User: What chemical problem does this site pose for a nanobody?

Expert: The target, a SnoaL-like domain-containing protein from Gemmatimonadota, presents leucines and aromatic rings beside charged side chains and exposed backbone. A binder has to cover the greasy parts without stranding polar groups that give up their water. Nothing here has been made or assayed, so all structures and binding effects are predictions.

User: These are the sequences, each numbered sequentially rather than by an antibody scheme.

Target: MAPPDPHRAVIDRYLAAYNGFNVPGMLEVLHPEVEFRNLAGGEVTAEAHGRAEFRALAERAVTLFRSRRQAVRGYRAEGERAWITVEYEGVLAADLGPELRAGDTLRLTGRSTFVFRDGLIAELVDES

Starting nanobody: EVQLVESGGGLVQAGGSLRLSCVASGINVSYLTIAWYRQPPGNERDWVATIIVIGILYADSVKGRFTVSRDNAKNTLYLQMNSLEPEDTATYYCWDIILDIWGQGTLVTVSS

Folding the sequences together gives this model.
């Protein structure tokens, strides 16, 4: 039996909280000085410095969806870093444009990079 | 109070470039879900682009020519417009979708 992978366990807790709209649960696994960025098509679409900024961003983000889910499709870890590939699915709560309305499902594929410090996520970069 | 103010509009020749700014106050621009809309003279508002946490969506008519970006240090959202055409002439607005707050608009005129 292989030893438990503590980085995977932390990522799984983070994603379960994300999928359940549990912002406090997401914060529990973040380092107080967490650095977050999201990139889409090479452009930074969101960033947060520290838990307080991350919380504000996360609280705003949950208002966009009626339901959301990230599902892990690949995982690799090395040292204090981990990488995942994910499929995103979310039912929108708001209109984002003429072809993407409230009630529609947004589907994306993406990658996330985690850097751990003191057993917590200290850096998170999401790419799609 | 939350406010959005557009600037950077003006007169530009066809083929030229222009960068519009949407400056947020009262809230961090990183937290906003912002759409750019434009209203050509005498016509309905047209959707241009929407930026959300996980992505950016563009109208087909501007894809490849327009780029949205953020500058959190200046609390500003940008719309970089390249390869402008006379059909891009419009008043451009930024709009926070969640808060339902519009800027006052900035006029872009593209001459042939």
């Amino acid at each position: 039996m292989a030893p438990p992978d503590p980085h995977r366990a932390v990522i799984d807790r983070y994603l379960a909280a994300y999928n359940g709209f549990n912002v406090p649960g997401m914060l529990e696994v973040l380092h107080p000085e967490v650095e977050f960025r999201n990139l889409a098509g090479g452009e930074v679409t969101a960033e947060a410095h520290g838990r307080a900024e991350f919380r504000a961003l996360a609280e705003r983000a949950v208002t966009l969806f009626r339901s959301r889910r990230q599902a892990v499709r690949g995982y690799r870890a090395e040292g204090e870093r981990a990488w995942i590939t994910v499929e995103y699915e979310g039912v929108l709560a708001a209109d984002l444009g003429p072809e993407l309305r409230a009630g529609d499902t947004l589907r994306l594929t993406g990658r996330s990079t985690f850097v751990f410090r003191d057993g917590l996520i200290a850096e998170l970069v999401d790419e799609s | 109070e939350v406010q959005l103010v557009e600037s950077g509009g003006g007169l530009v020749q066809a083929g030229g470039s222009l960068r519009l700014s949407c400056v947020a106050s009262g809230i961090n621009v990183s937290y906003l879900t912002i759409a750019w809309y434009r209203q050509p003279p005498g016509n309905e508002r047209d959707w241009v682009a929407t930026i959300i946490v996980i992505g950016i969506l563009y109208a087909d008519s501007v894809k490849g020519r327009f780029t949205v970006s953020r500058d959190n240090a200046k609390n500003t959202l940008y719309l970089q417009m390249n390869s402008l055409e006379p059909e891009d002439t419009a008043t451009y607005y930024c709009w926070d979708i969640i808060l339902d707050i519009w800027g006052q608009g900035t006029l872009v005129t593209v001459s042939s």

What does the replacement I97H do in the binder's CDR3?

Expert: Predicted binding is reduced. I97 rests against target L96, whereas histidine touches A94 instead. Binder T50, I52 and L57 also lose their packing on L96, so the more polar ring seems to unsettle a whole hydrophobic cluster. The starting design remains the current lead.

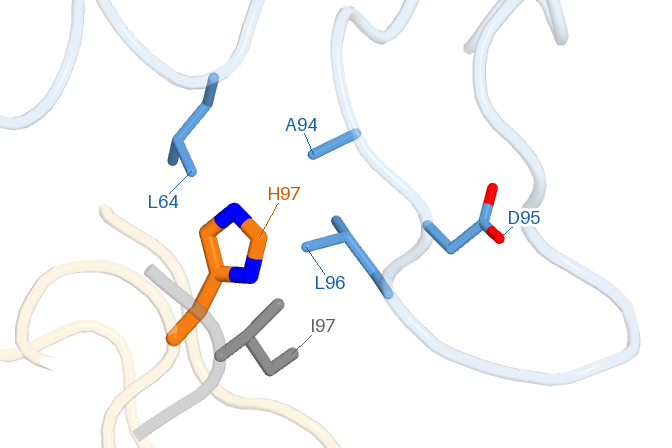
Binder I97H near target A94 and L96, with the old side chain gray, the new one orange and target residues blue. Here and below, any dashes link polar atoms that lie close in one sampled model; the text counts only contacts that most of the models share.

User: What about S30N/T33N in CDR1?

Expert: This pair outperforms the starting design in silico and becomes the current lead. S30 only grazes target E47 and L57, while the longer N30 hydrogen-bonds to the backbone of E47. N33 lies against target L64, as threonine did. The new hydrogen bond is a plausible cause, but the two replacements arrive together and neither can take the credit alone.

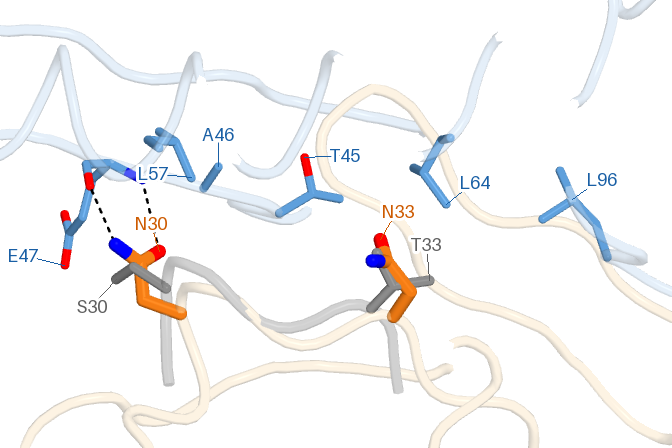
Binder S30N/T33N with target E47, L57 and L64.

User: And I54P in CDR2?

Expert: Predicted affinity falls sharply. In the current lead, I54 nestles among target F65, Y88, L106 and L108. Proline makes a backbone hydrogen bond to target S128 but gives up all that packing. Its short ring probably cannot fill the hydrophobic pocket, and it also constrains the loop.

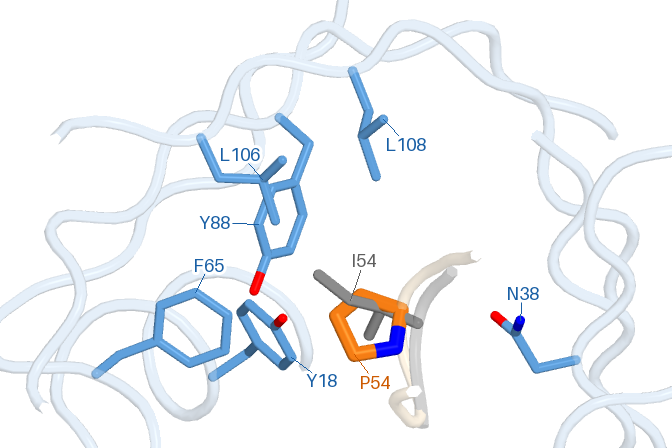
Binder I54P with target F65, Y88, L106 and L108.

User: How does T50N fare in the same loop?

Expert: It is predicted to destabilize the complex severely. Both threonine and asparagine hydrogen-bond to the backbone of target L96 and pack against that residue, so the contacts do not explain the loss. The larger amide may simply fit less well than a compact hydroxyl and methyl.

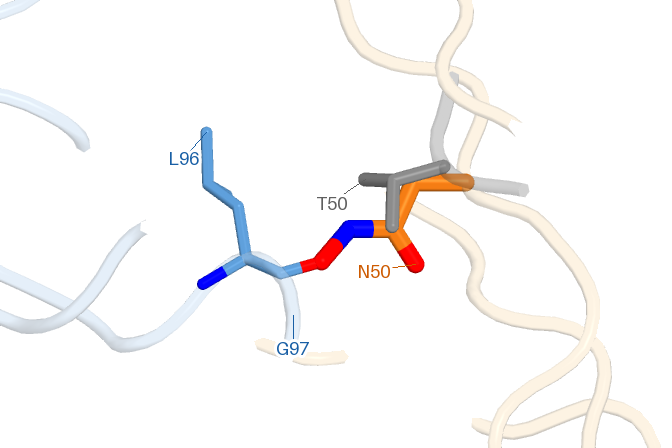
Binder T50N beside target L96 and G97.

User: What happens with I27Y in CDR1?

Expert: Predicted binding is essentially unchanged, so the current lead keeps I27. Isoleucine hardly reaches target R60, while tyrosine both lies against it and forms a hydrogen bond. An exposed arginine is already well hydrated, which may be why the added contact brings no clear benefit.

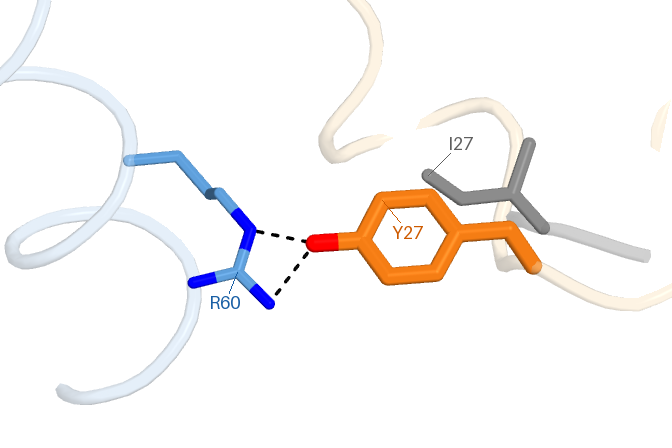
Binder I27Y beside target R60.

User: What does T50G/I54G do?

Expert: It underperforms badly in silico, and no reliable bound arrangement emerges. Glycine removes both the side chain that bonds to target L96 and the one that occupies the pocket around target F65 and Y88. It may also loosen CDR2. New contacts cannot be described, nor the loss divided between the two replacements.

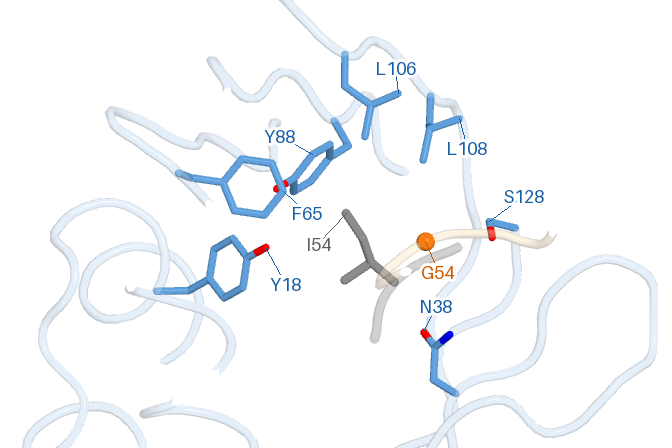
Binder I54G, one of the two replacements, with target F65, Y88, L106 and L108.

User: And I98L in CDR3?

Expert: Predicted affinity holds about steady, and I98 stays. Either isomer leans on target L64, suggesting that this contact is indifferent to where the side chain branches.

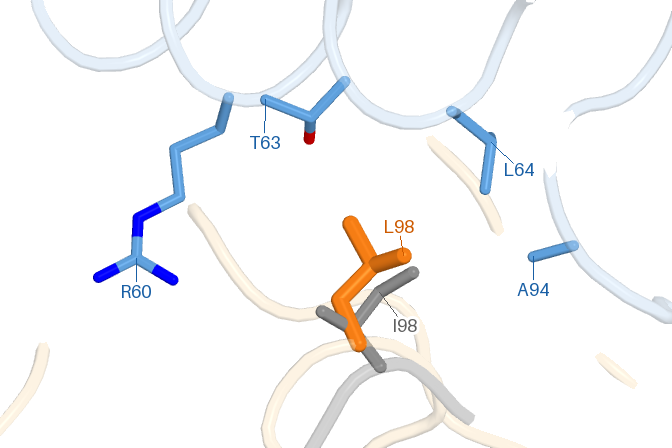
Binder I98L near target R60, T63 and L64.

User: What comes of N30S/I52T?

Expert: Predicted binding is reduced. Returning to serine removes the hydrogen bond to the backbone of target E47. In CDR2, I52 bridges target L64 and L96, but threonine reaches only L96. Binder I54 also slips off target Y88 and L108, and framework W47 loses its hydrogen bond to the target's L96 backbone. Either replacement could be responsible.

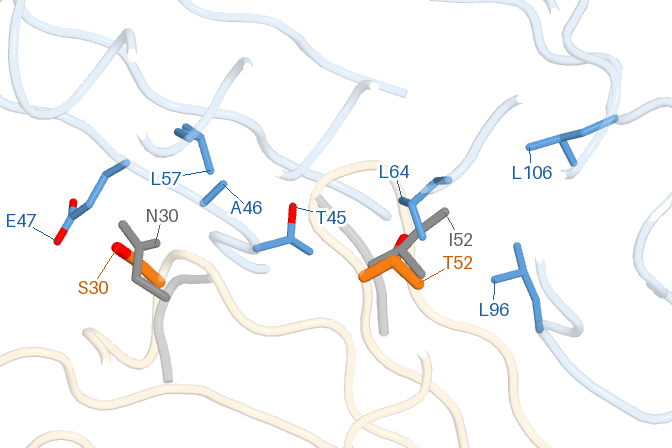
Binder N30S/I52T with target E47, L64 and L96.

User: How about T50M?

Expert: The complex is predicted to be greatly destabilized. Methionine still touches target L96 but has no hydroxyl for the backbone hydrogen bond. Binder I52 and L57 come away from L96, and N33 from target L64, as though the longer side chain pushes its neighbours off the surface.

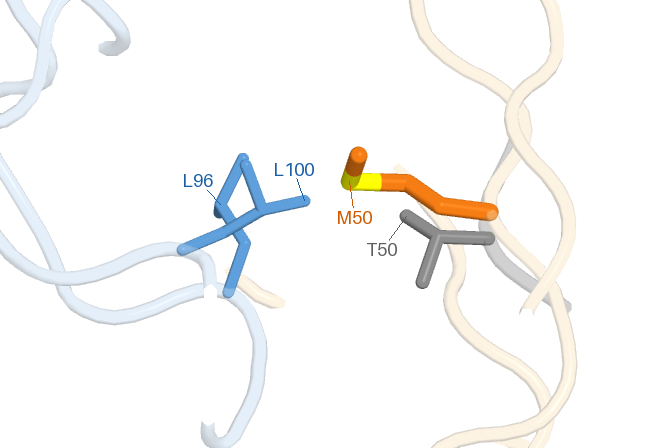
Binder T50M beside target L96 and L100.

User: What is the effect of I52V/L57Q, both in CDR2?

Expert: The pair underperforms the current lead in silico. V52 keeps target L64 and Q57 keeps target L100, but both let go of L96. Binder W47 loses its bond to that residue, and I54 loses part of its pocket packing. Shortening one side chain and making the other polar probably leaves L96 poorly covered, though their shares are unclear.

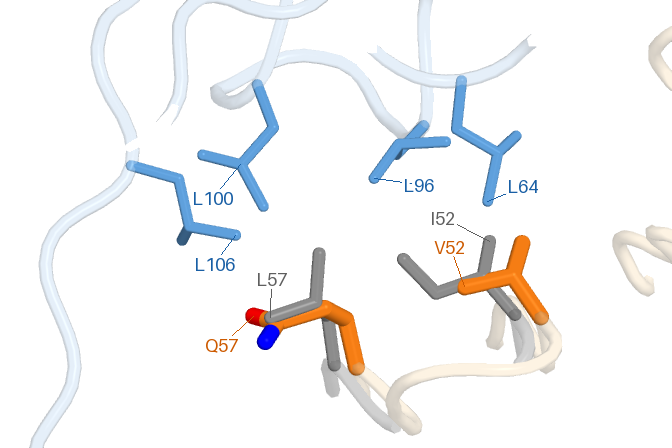
Binder I52V/L57Q with target L64, L96 and L100.

User: And I52T by itself?

Expert: Predicted affinity falls. This time threonine touches target L64 and misses L96. Binder I54 shifts toward target N38 and L64, leaving Y88 and L108, while I51 loses target T45. Isoleucine's size and nonpolar surface appear to keep CDR2 seated. This replacement could also account for the N30S/I52T result, leaving the worth of N30 unsettled.

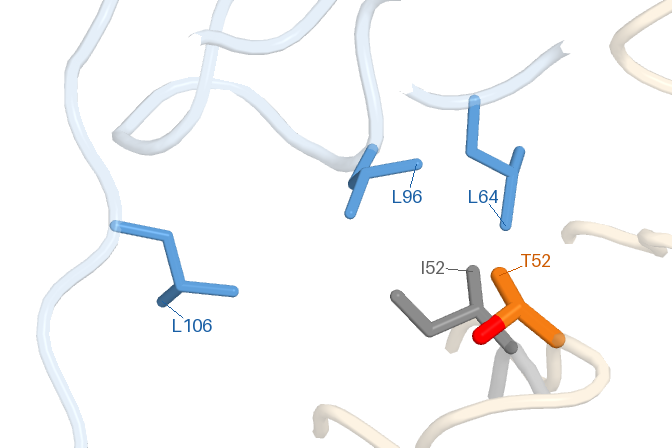
Binder I52T with target L64, L96 and L106.

User: What about L57Q/I98L?

Expert: Together they are predicted to destabilize the complex. L98 preserves the contact with target L64, while Q57 again holds target L100 and loses L96. Since I98L alone makes little difference, the likely cause is L57Q, which puts a polar amide against two target leucines.

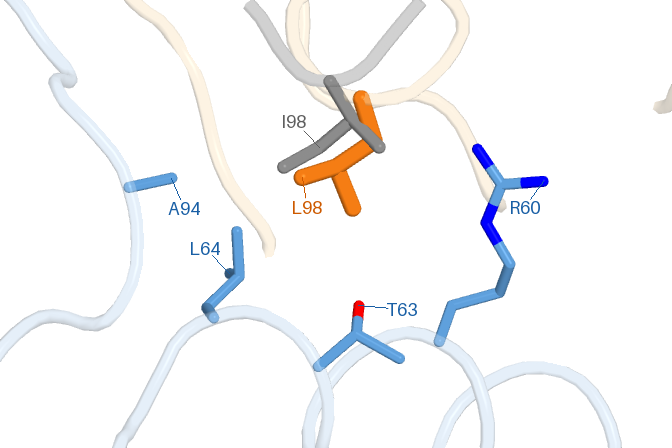
Binder I98L, one of the two replacements, near target T63 and L64.

User: What does I51D do in CDR2?

Expert: Predicted binding is drastically reduced. I51 packs against T45 on a target strand, which aspartate scarcely touches. Binder V53 loses its backbone hydrogen bond to T45, and I54 and I56 lose target L108 and E43, respectively. A charge at this hydrophobic position may distort the loop, and the nearby target glutamates could repel it.

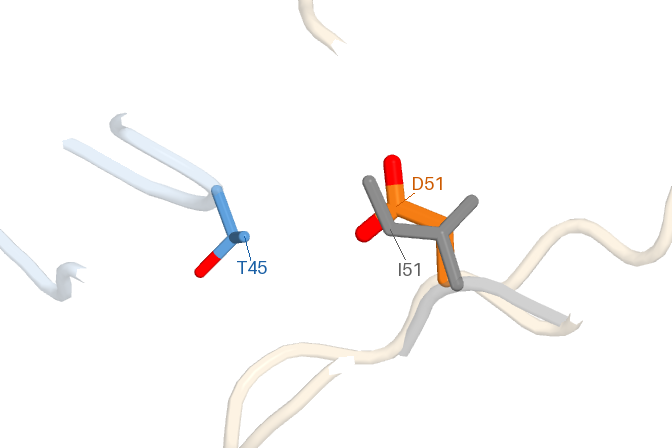
Binder I51D beside target T45.

User: And Y31G in CDR1?

Expert: Predicted affinity rises, making this the current lead. Tyrosine lies across target A56, L57 and R60, whereas glycine makes only glancing contact. However, the backbones of binder N28 and N30 now hydrogen-bond to R60, and L32 packs against it, although I98 loses target L64. Removing the ring, with glycine's added flexibility, apparently lets the loop settle around the arginine.

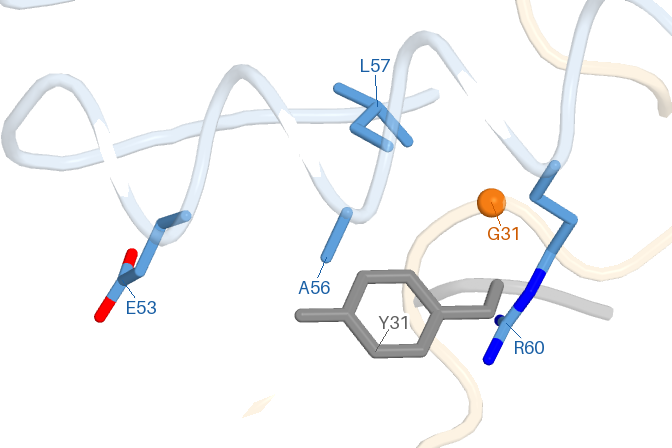
Binder Y31G with target A56, L57 and R60.

User: How does I52V/V53P compare with that design?

Expert: It underperforms in silico. V52 again reaches target L64 but not L96. P53 retains the backbone hydrogen bonds to target N38 and T45 but lacks valine's packing on A46. In CDR1, both new bonds to target R60 disappear, as does the contact of N33 with L64. The disturbance seems to spread between loops, but cannot be assigned to one replacement.

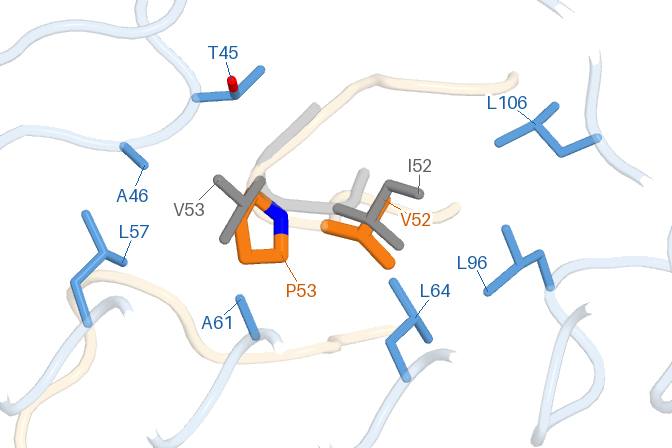
Binder I52V/V53P with target T45, A46, L64 and L96.

User: What happens with N33W in CDR1?

Expert: Predicted affinity falls steeply. Asparagine touches only target L64, while tryptophan also reaches F65, A94 and L96. Binder I98 regains L64, but I52 loses it, and framework R70 stops packing on target T45. The bulky ring probably crowds an occupied space, so its extra contacts come at the expense of the existing fit.

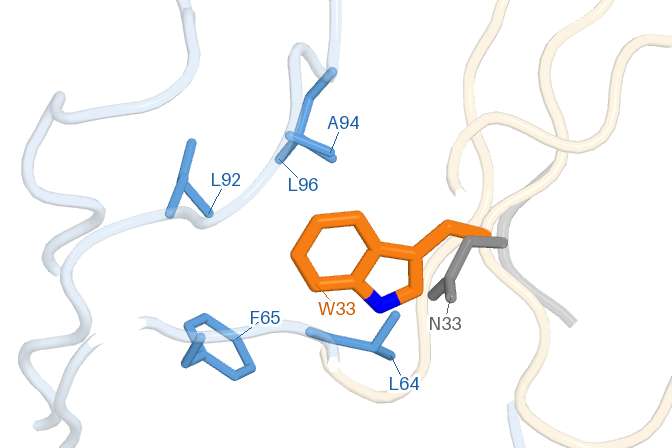
Binder N33W with target L64, F65, A94 and L96.

User: And N30D/I52T?

Expert: This pair is predicted to destabilize the complex heavily. D30 keeps the hydrogen bonds to target E47 and R60, and T52 here touches both L64 and L96. Elsewhere, binder W47 loses its bond to L96, V53 trades target A46 for A61, and I54 leaves L108. The loss exceeds that of I52T alone, perhaps because aspartate sits near the negative E47, though that earlier trial used a different lead.

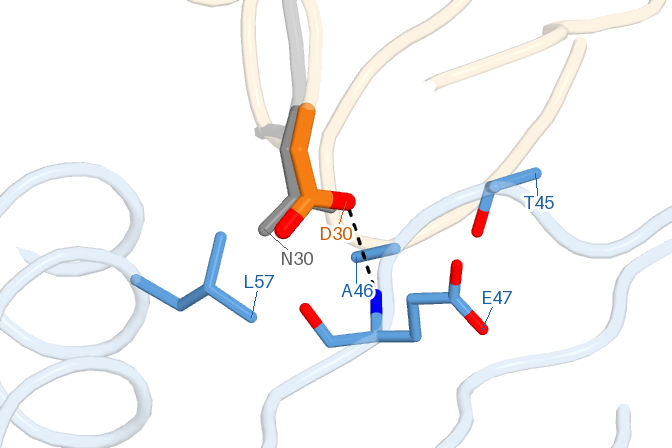
Binder N30D, one of the two replacements, near target A46 and E47.

User: What does T50V do?

Expert: Predicted binding is greatly reduced. Valine has nearly threonine's shape and still packs on target L96, but a methyl replaces the hydroxyl and the backbone hydrogen bond vanishes. Binder W47 also loses its bond to L96 and its contact with target G97. Taken with asparagine and methionine, this suggests that the position needs both compact size and a hydroxyl.

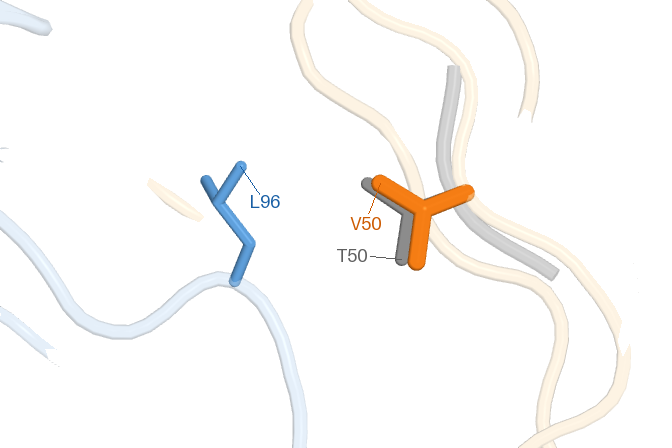
Binder T50V beside target L96.

User: What about G55V in CDR2?

Expert: Predicted binding is improved, and this becomes the current lead. Glycine only brushes target N38, A40 and T45, whereas valine packs against L108, beside the pocket holding binder I54. Binder V53 gains packing on target N38, while I97 loses L96. Valine probably fills spare room and extends the hydrophobic patch.

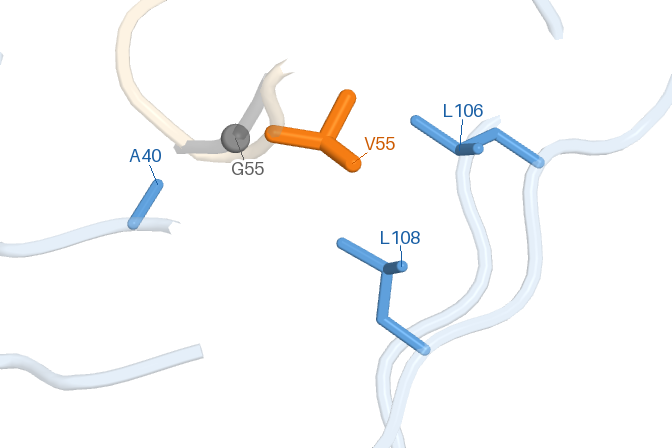
Binder G55V with target A40, L106 and L108.

User: Which design is best overall?

Expert: The one carrying S30N/Y31G/T33N/G55V. It far outperforms the starting nanobody in silico, and its interface is predicted with confidence.

Its sequence: EVQLVESGGGLVQAGGSLRLSCVASGINVNGLNIAWYRQPPGNERDWVATIIVIVILYADSVKGRFTVSRDNAKNTLYLQMNSLEPEDTATYYCWDIILDIWGQGTLVTVSS

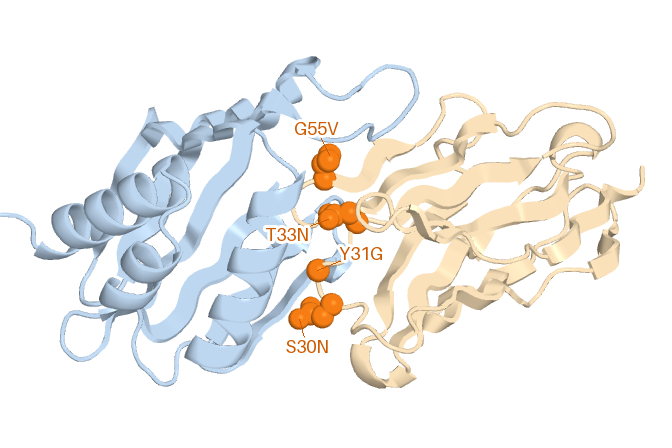
The whole final complex, with the target pale blue, the binder pale orange and side chains that differ from the start shown as orange spheres.

User: What does this target want from a binder?

Expert: The predictions favor an interface carried by a largely hydrophobic CDR2. Binder I54 fills the pocket formed by target F65, Y88, L106 and L108, with V55 alongside. I52 spans target L64 and L96, and binder L57 covers L96 and L100. I51 rests on target T45, helping to seat the V53 backbone against N38 and T45. The key polar side chain is the compact T50, which joins framework W47 in hydrogen bonding to the target's L96 backbone.

In CDR1, they favor glycine at 31, letting the backbone meet target R60, a neutral N30 near target E47, and a modest side chain at 33. Binder positions 27 and 98 tolerate the replacements tried.

They disfavor aspartate at binder position 51 and possibly 30, smaller or more polar residues at 52, proline at 54, histidine at 97, tryptophan at 33, probably glutamine at 57, and every replacement tried for T50. Added contacts appear to pay off only when the packing and backbone hydrogen bonds around CDR2 survive.